# Editing a minibinder against a CENP-V/GFA domain protein

The target, a CENP-V/GFA domain-containing protein from Gammaproteobacteria: MDSYDGNCGCGKVTFSLSLPKLLHQYSPRKCDCDFCVARDIAYLSDPEGLLDIECSEPLDVQRQGSDQAEFVSCPHCKSVIAATFQAREKRVGAVNAALLQARSALGESMVVSPKVLTPAQKVARWQTLWLTVKMPGGARR

The starting minibinder, 74 residues long: SRLKRMTIRFKKYLKLLKDMEKDGDKSKELKELIDKVEKMLKYVKKVKKNPENEKKAIEKLDKLENEVMDMLAF

The predicted pose of the binder on its target:
């Protein structure tokens, strides 16, 4: 397991990302949904990885439309840190790869067009593929 | 062990993919992906029985896993 540090645009939110593979072995994935396209977000995940988010203030947590995922953002600069989902036993998520300090070591990003899935299939995919996420309690909604 | 954790993950990928097929996805792409993960599971089993080149086998399995994750994407 190797650890990689990152932060939001203003530095108020910091995080560490633990991964079982070297960073150059990952290609971030660009979602084609309107929210992510507008923000040019490419996500990184690994089912054995850990994203540990730290902030001295409550994090912003928002859903977009009818989506079940919750986007975690800096309360000050509004940088999107991760897409997350609260499962029964743990929170899972995918991190905004652009916020990694070592982002230049990543493989090339790829655009993905997710298949139309039922809500239950989306949750199953997230619980299968996404990182374990730790973050402070007391989120701002 | 790494091979044991790989087995657990690959079985989860296979279950996810087969559930999609069961829900009505008839695409050739999904069938090919299922076949790929099944072959990866067979290869892990072979490496467990004959660990002579485990390091190189793990590198190959890491590449195959990344391909599966890219195709499953997000």
């Amino acid at each position: 397991m190797d650890s990689y540090d990152g932060n939001c645009g203003c530095g108020k939110v910091t995080f560490s990302l633990s991964l079982p593979k070297l960073l150059h072995q990952y290609s971030p994935r660009k979602c084609d949904c309107d929210f992510c396209v507008a923000r040019d977000i490419a996500y990184l995940s690994d089912p054995e990885g850990l994203l540990d988010i730290e902030c001295s203030e409550p994090l912003d947590v928002q859903r977009q439309g009818s989506d079940q995922a919750e986007f975690v953002s800096c309360p000050h600069c509004k940088s999107v840190i991760a897409a997350t989902f609260q499962a029964r036993e743990k929170r899972v998520g995918a991190v905004n790869a652009a916020l990694l300090q070592a982002r230049s070591a990543l493989g090339e990003s790829m655009v993905v067009s997710p298949k139309v899935l039922t809500p239950a299939q989306k949750v199953a995919r997230w619980q299968t593929l996404w990182l374990t996420v730790k973050m402070p309690g007391g989120a701002r909604r | 062990s790494r091979l044991k954790r790989m087995t657990i993950r690959f079985k989860k990928y296979l279950k996810l993919l087969k559930d999609m097929e069961k829900d009505g996805d008839k695409s050739k792409e999904l069938k090919e992906l299922i076949d790929k993960v099944e072959k990866m599971l067979k290869y892990v089993k072979k490496v467990k029985k004959n660990p002579e080149n485990e390091k190189k086998a793990i590198e190959k399995l890491d590449k195959l896993e990344n391909e599966v994750m890219d195709m499953l994407a997000f």

The site on the target combined a helical stretch, from Gln121 to Leu129, with loops bearing Lys21, Arg29, Asp46, Glu48 and Lys115. The binder faced it with its first and third helices and its C-terminal tail.

All structures here were computed, and every verdict on binding is a prediction drawn from them, not a measurement. Each mutant was compared with its parent, the best design up to that point.

## R5K

R5K in the binder's first helix was expected to lower affinity sharply. Arg5 had rested against the target's Glu48 and formed a salt bridge with it, whereas the lysine mutant could not be placed reliably. Lysine keeps the charge, so arginine's longer reach and broad hydrogen-bonding tip may have been what mattered.

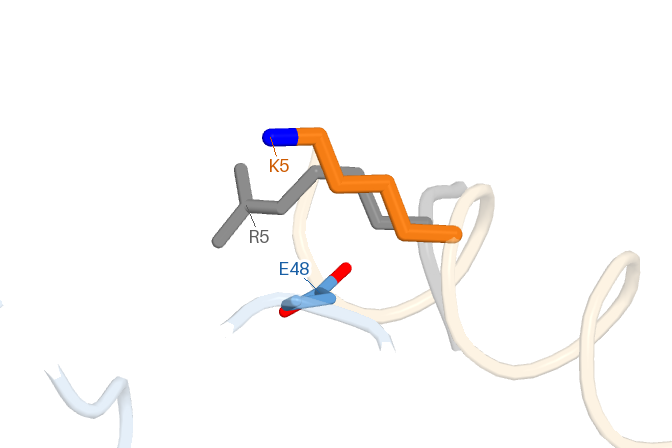
R5K near the target's Glu48, with the old side chain gray, the new one orange and target residues blue. Throughout, dashed lines are the polar contacts of just the one model drawn; some don't hold up in repeat predictions, and the text doesn't count them.

## R2H and F74L

Against the parent, R2H with F74L was predicted to bind far worse. The binder's Arg2 had only grazed the target's Pro20 and Lys21, while its terminal Phe74 lay against Cys31, Tyr43 and Trp130. No dependable binding position emerged, and either edit could have been responsible.

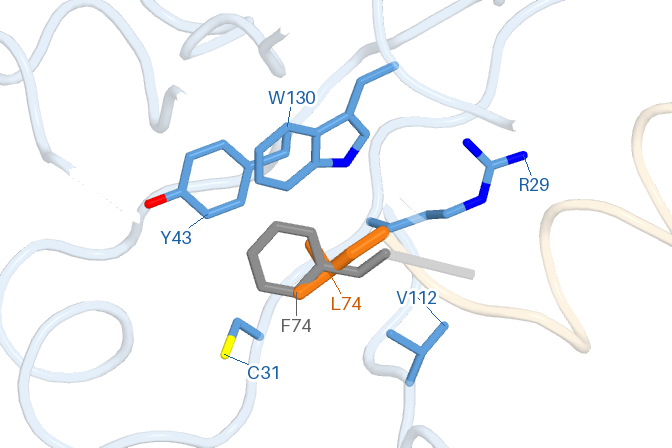
F74L with the target's Arg29, Cys31, Tyr43, Val112 and Trp130.

## N53G, E65D and A73S

Together, N53G, E65D and A73S were a probable improvement. Binder position 53, in a loop, had no lasting contact before or after. Asp65 in the third helix kept the salt bridge to the target's Lys21, though it sat near the like-charged Asp46. Ser73 in the tail still touched Val112 but left Arg29. Elsewhere, the binder's Arg9 gained a salt bridge to Asp46 while approaching Lys21. No single edit could be credited, and all three were carried forward.

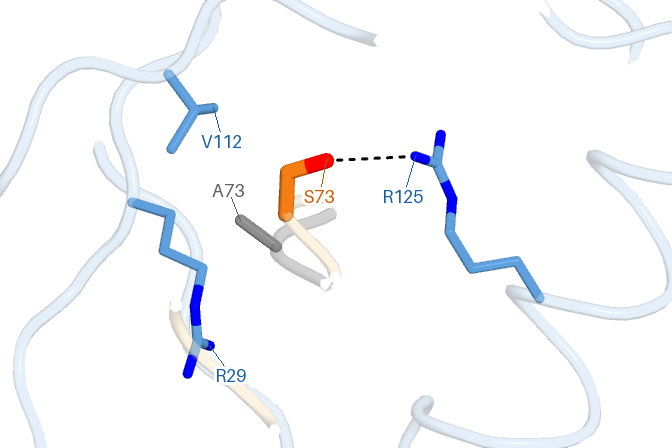
A73S with the target's Arg29, Val112 and Arg125.

## R9V

With R9V in the first helix, predicted affinity rose. Arg9 had formed salt bridges with the target's Asp46 and Glu48, but also held a positive charge near Lys21. Valine gave up both the attraction and the repulsion while still nestling against Pro47 and Glu48. The binder's Arg2 now paired with Glu48 and contacted Pro20, although Met20 and Phe74 lost some contacts. A compact nonpolar group seemed to suit this charge-crowded spot, and the mutant became the parent.

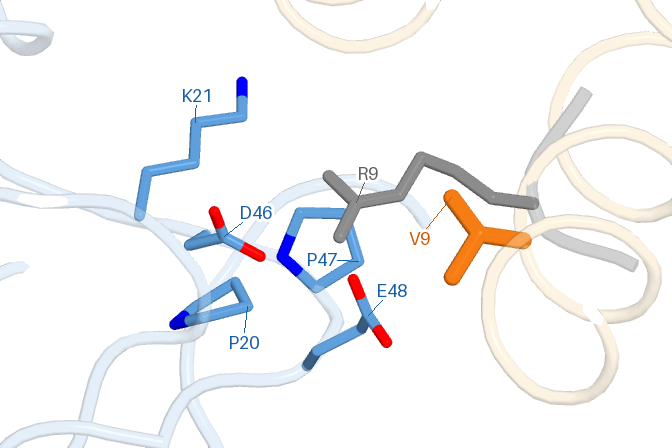
R9V with the target's Pro20, Lys21, Asp46, Pro47 and Glu48.

## N66S and M69Q

N66S and M69Q, both in the third helix, were expected to raise affinity. The smaller Ser66 preserved asparagine's hydrogen bonds to the target's Lys21 and the backbone of Gln25. Gln69 exchanged methionine's nonpolar contact with Leu129 for a hydrogen bond to Asp46, a natural partner for an amide. The binder's Ser73 also settled against Arg29, while Arg2 lost its polar links. The new hydrogen bond may have helped, but the edits were only tested as a pair. Both were kept.

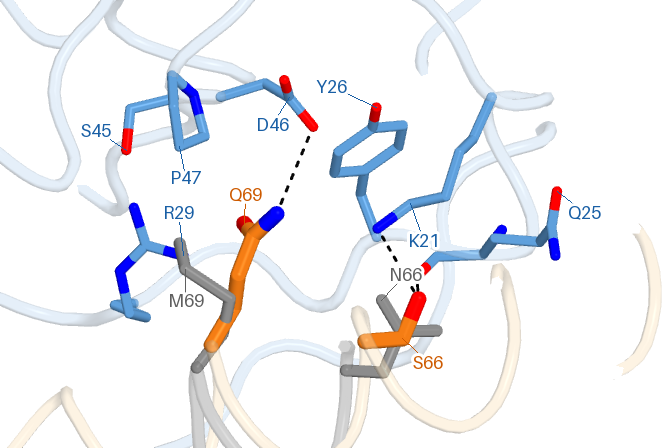
N66S and M69Q with target residues including Lys21, Gln25 and Asp46.

## L16F and D23P

Compared with the parent, L16F with D23P had about the same predicted affinity. In the first helix, Phe16 covered the same target residues as leucine: Ala124, Arg125 and Thr128. Pro23 lost aspartate's hydrogen bond to Gln121, and the binder's Met20 and Asp25 let go of Lys115. Either these links were dispensable or the larger ring offset their loss. The parent stayed.

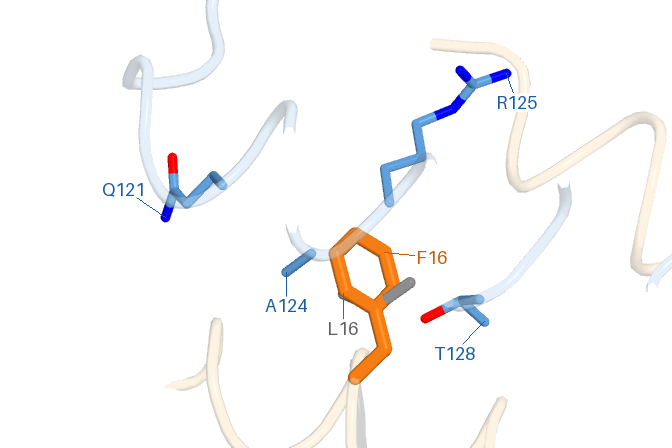
L16F with the target's Gln121, Ala124, Arg125 and Thr128.

## K63V

K63V probably made no difference to binding. Lys63 in the binder's third helix had no regular partner on the target, and valine merely brushed Gln25. With so little to gain or lose there, the edit was not retained.

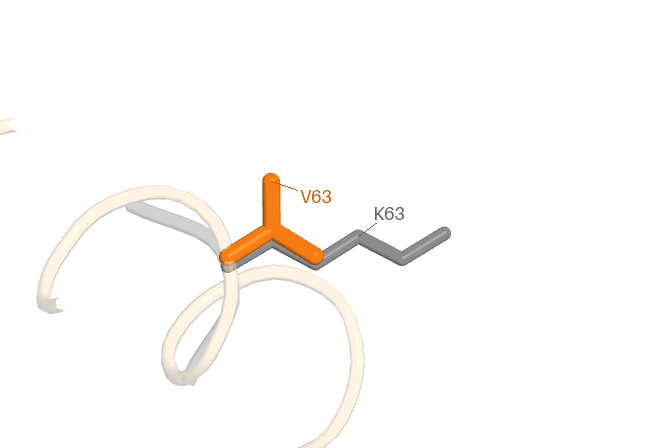
K63V, with no target residue close enough to be drawn.

## S66D

When the binder carried S66D, its predicted affinity fell. Aspartate turned the hydrogen bond with the target's Lys21 into a salt bridge but lost the bond to Gln25's backbone. The binder's Gln69 also parted from Asp46, and Asp70 from Met110. Serine and asparagine can both donate a hydrogen bond, which charged aspartate cannot, and that may have counted for more than the new ion pair.

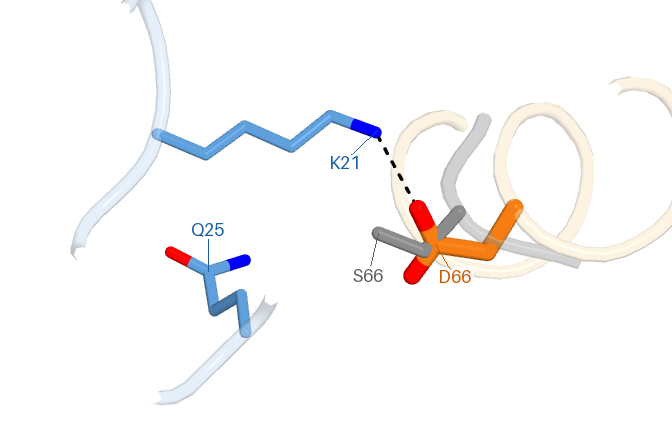
S66D with the target's Lys21 and Gln25.

## E38K, D62N and F74Q

E38K, D62N and F74Q together were expected to weaken binding greatly. Position 38, in the binder's second helix, stayed clear of the target. Asn62 in the third helix only skimmed the target's Lys21, where aspartate had sat snugly, and Ser66 lost its hydrogen bond to that lysine. Gln74 replaced phenylalanine's contact with Lys115 by a bond between backbones. The binder's Arg5 and Val9 also drew back from Glu48. A looser hold around Lys21 and Glu48 could explain the drop.

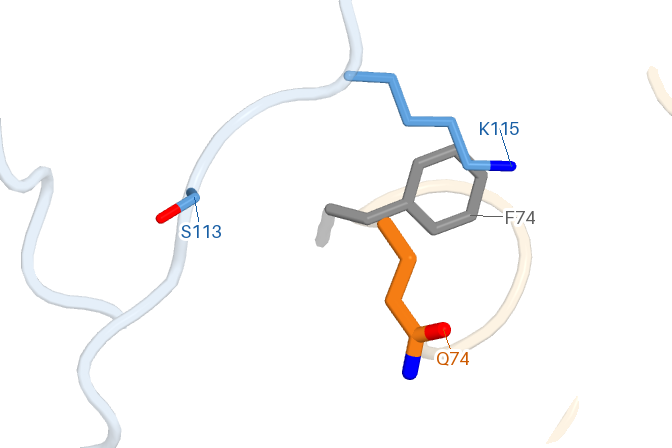
F74Q with the target's Ser113 and Lys115.

## R5E, L72A and S73T

Set against the parent, R5E with L72A and S73T was predicted to be much weaker. The binder docked differently, and Glu5 found no partner, plausibly repelled by the target's Glu48. At the end of the third helix, Ala72 still touched Leu129, but its backbone hydrogen bond moved from Arg125 to Trp130. Thr73 lost serine's hydrogen bond to Arg29. Both ends of the binder had changed, so the cost could not be divided.

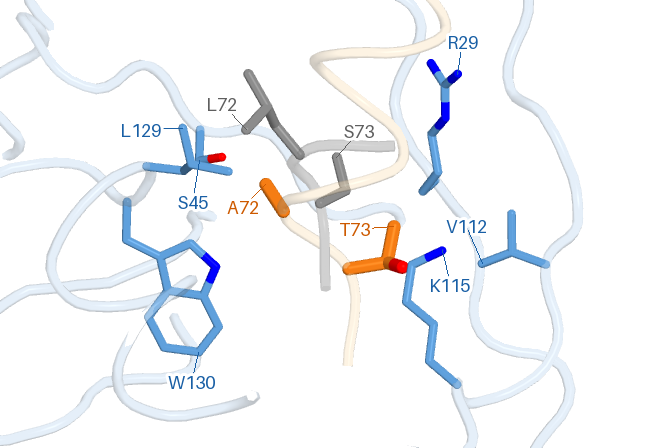
L72A and S73T with target residues including Arg29, Leu129 and Trp130, the old binder laid onto the new pose.

## F74T

F74T was likely neutral for binding. Phe74 had leaned on the target's Lys115, whereas threonine made only glancing contacts from Met110 to Lys115 and with Arg125. The binder's Gln69 gained a backbone hydrogen bond to Arg29, and Met20 left Lys115. This parent apparently did not need a terminal aromatic ring, but the edit offered no gain and was dropped.

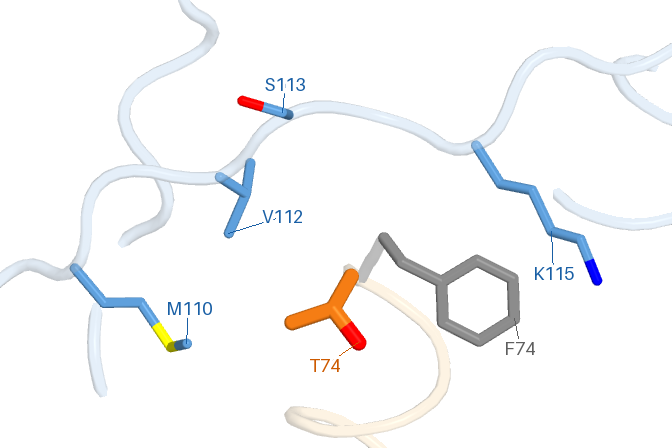
F74T with the target's Met110, Val112, Ser113 and Lys115.

## R2A and R5H

With R2A and R5H in the binder, modelled affinity fell steeply. Ala2 lost arginine's contact with the target's Pro20. His5 touched Pro20, Lys21 and Glu48 and hydrogen-bonded to Asp46 and Glu48, but made no salt bridge. Farther along the helix, the binder's Ile8 and Lys12 gained contacts as Val9 and Tyr13 lost some. These new interactions seemed a poor substitute for the arginines.

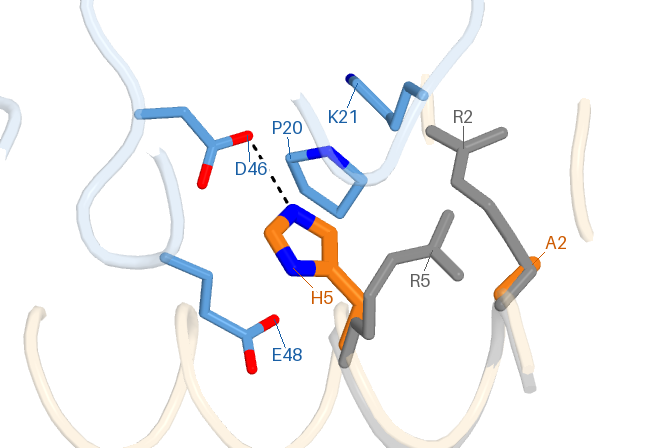
R2A and R5H with the target's Pro20, Lys21, Asp46 and Glu48, the old binder laid onto the new pose.

## L72V and S73V

L72V with S73V was expected to cut affinity severely. Val72 kept the backbone hydrogen bond to the target's Arg125 but no longer reached Leu129. Val73 touched Arg29 and Val112, yet had no hydroxyl to bond with the arginine. The binder shifted, pulling its Val9, Tyr13 and Leu16 off Glu48, Pro47 and Ala124, respectively. As in the earlier mutant at these positions, shortening residue 72 while branching residue 73 appeared to unsettle the fit.

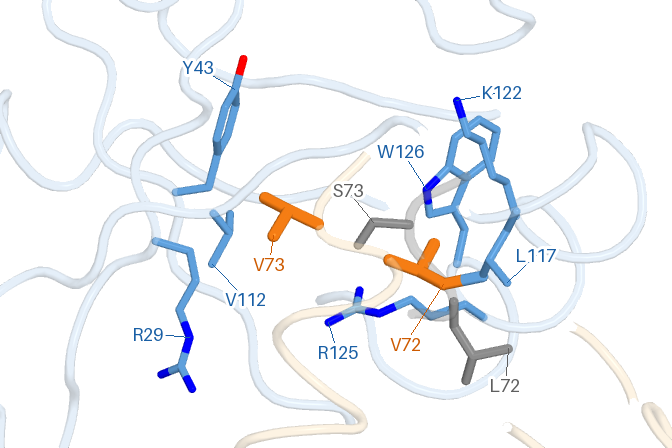
L72V and S73V with target residues including Arg29, Val112 and Arg125, the old binder laid onto the new pose.

## K39D, D70N and F74Q

Relative to the parent, K39D with D70N and F74Q had a far lower predicted affinity. Second-helix position 39 never engaged the target, Asn70 in the third helix kept the contact with the target's Met110, and Gln74 only brushed Lys115 and its surroundings. Those modest local changes did not explain the result, though the binder's distant Arg5, Val9 and Tyr13 lost contacts with Glu48 or Pro47.

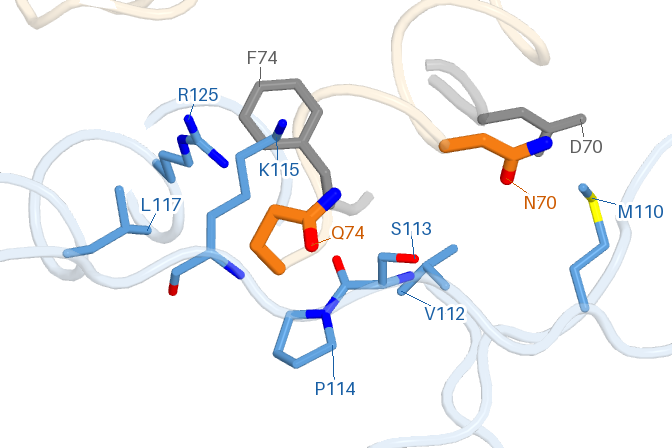
D70N and F74Q with target residues including Met110, Val112 and Lys115.

## R2W

R2W was a probable major setback for binding. The binder's Arg2 had lain against the target's Pro20, and with tryptophan there was no trustworthy placement. That small contact hardly accounts for the effect. Since every mutant lacking Arg2 had fared badly, its flexible, positive side chain may have suited the surface near Glu48.

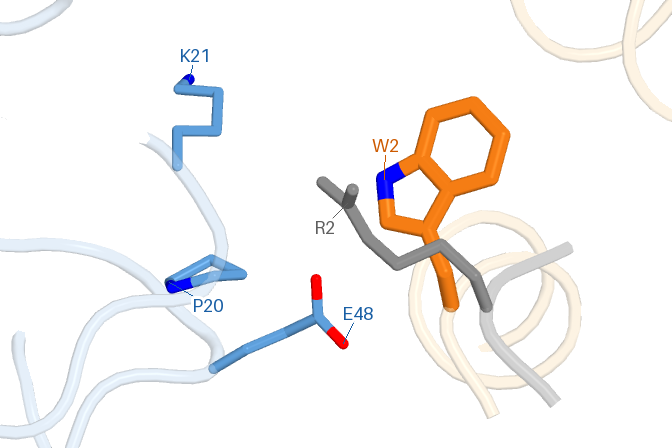
R2W with the target's Pro20, Lys21 and Glu48, the mutant laid onto the parent's pose.

## R2V and M20R

Once the binder carried R2V and M20R, predicted affinity dropped a long way. Its position on the target became uncertain. The parent's Arg2 had touched the target's Pro20, and its Met20 had touched Lys115. An arginine beside that lysine could be repelled, but losing Arg2 might have been enough.

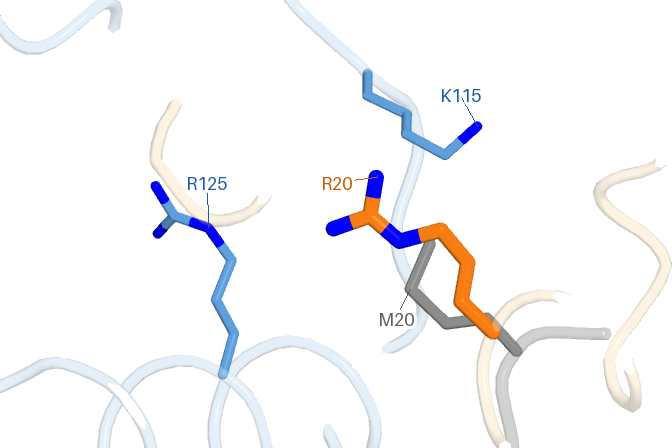
M20R with the target's Lys115 and Arg125, the mutant laid onto the parent's pose.

## T7D and F74Q

T7D with F74Q was expected to reduce affinity heavily. Thr7 in the first helix had made no lasting contact, Phe74 had met the target's Lys115, and the mutant yielded no credible complex. The contacts left this unexplained. Aspartate might have destabilized the helix, but Gln74 was also suspect, having appeared only in much weaker predictions, though never alone.

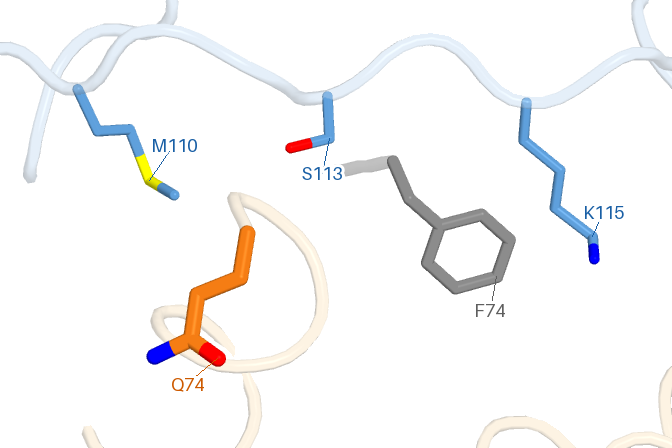
F74Q with the target's Met110, Ser113 and Lys115, the mutant laid onto the parent's pose.

## L16E, D65P and Q69D

Next to the parent, L16E with D65P and Q69D was predicted to bind far more weakly. No reliable arrangement was found, and each edit had a plausible cost. Glu16 put a charge where leucine had covered the target's Ala124, Arg125 and Thr128. Pro65 removed the salt-bridge partner of Lys21 and could kink the third helix. Asp69 replaced the hydrogen-bond donor to Asp46 with a like charge.

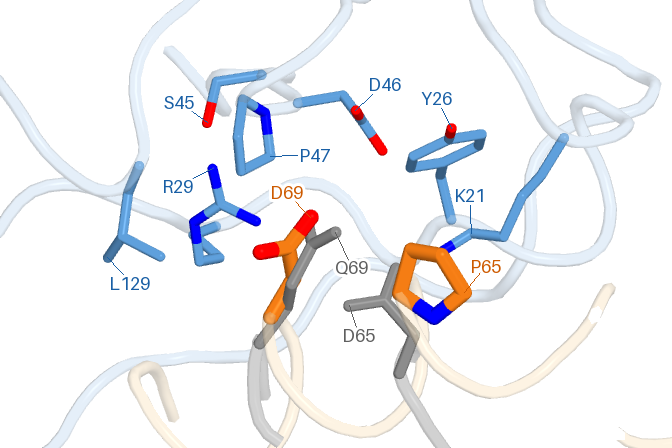
D65P and Q69D with target residues including Lys21 and Asp46, the mutant laid onto the parent's pose.

## What this target wants

The best design carried R9V, N53G, E65D, N66S, M69Q and A73S. It was predicted to bind far better than the start, with a confidently modelled interface.

Its sequence: SRLKRMTIVFKKYLKLLKDMEKDGDKSKELKELIDKVEKMLKYVKKVKKNPEGEKKAIEKLDKLDSEVQDMLSF

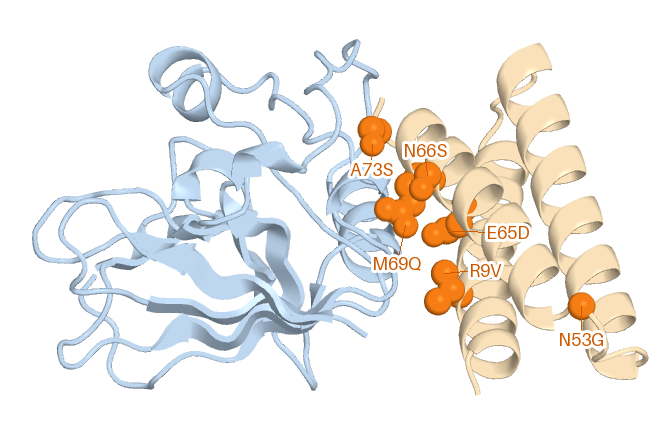
The final complex, with the target pale blue, the binder pale orange and side chains that differ from the start as orange spheres.

On the binder's first helix, the predictions favor arginine at positions 2 and 5, facing the target's Pro20 and Glu48, and a compact valine at 9 against Pro47. Tyr13, never varied, and a large nonpolar residue at 16 cover the target's helix around Thr128.

On the third helix, they favor polar partners for the target's loops: acids at 62 and 65 near Lys21, a neutral hydrogen-bond donor at 66 for Gln25's backbone, and glutamine at 69 for Asp46. Leu72 against Leu129 and Ser73 against Arg29 complete the interface. Apart from position 66, these preferences rest on combined edits.

The predictions argue against replacing either arginine, even with lysine at 5, and against aspartate at 66. They also give reason to avoid proline at 65, acids at 16 or 69, and branched residues at 73 alongside a shortened 72. Position 63 tolerated valine and position 74 threonine, while glutamine at 74 remained doubtful.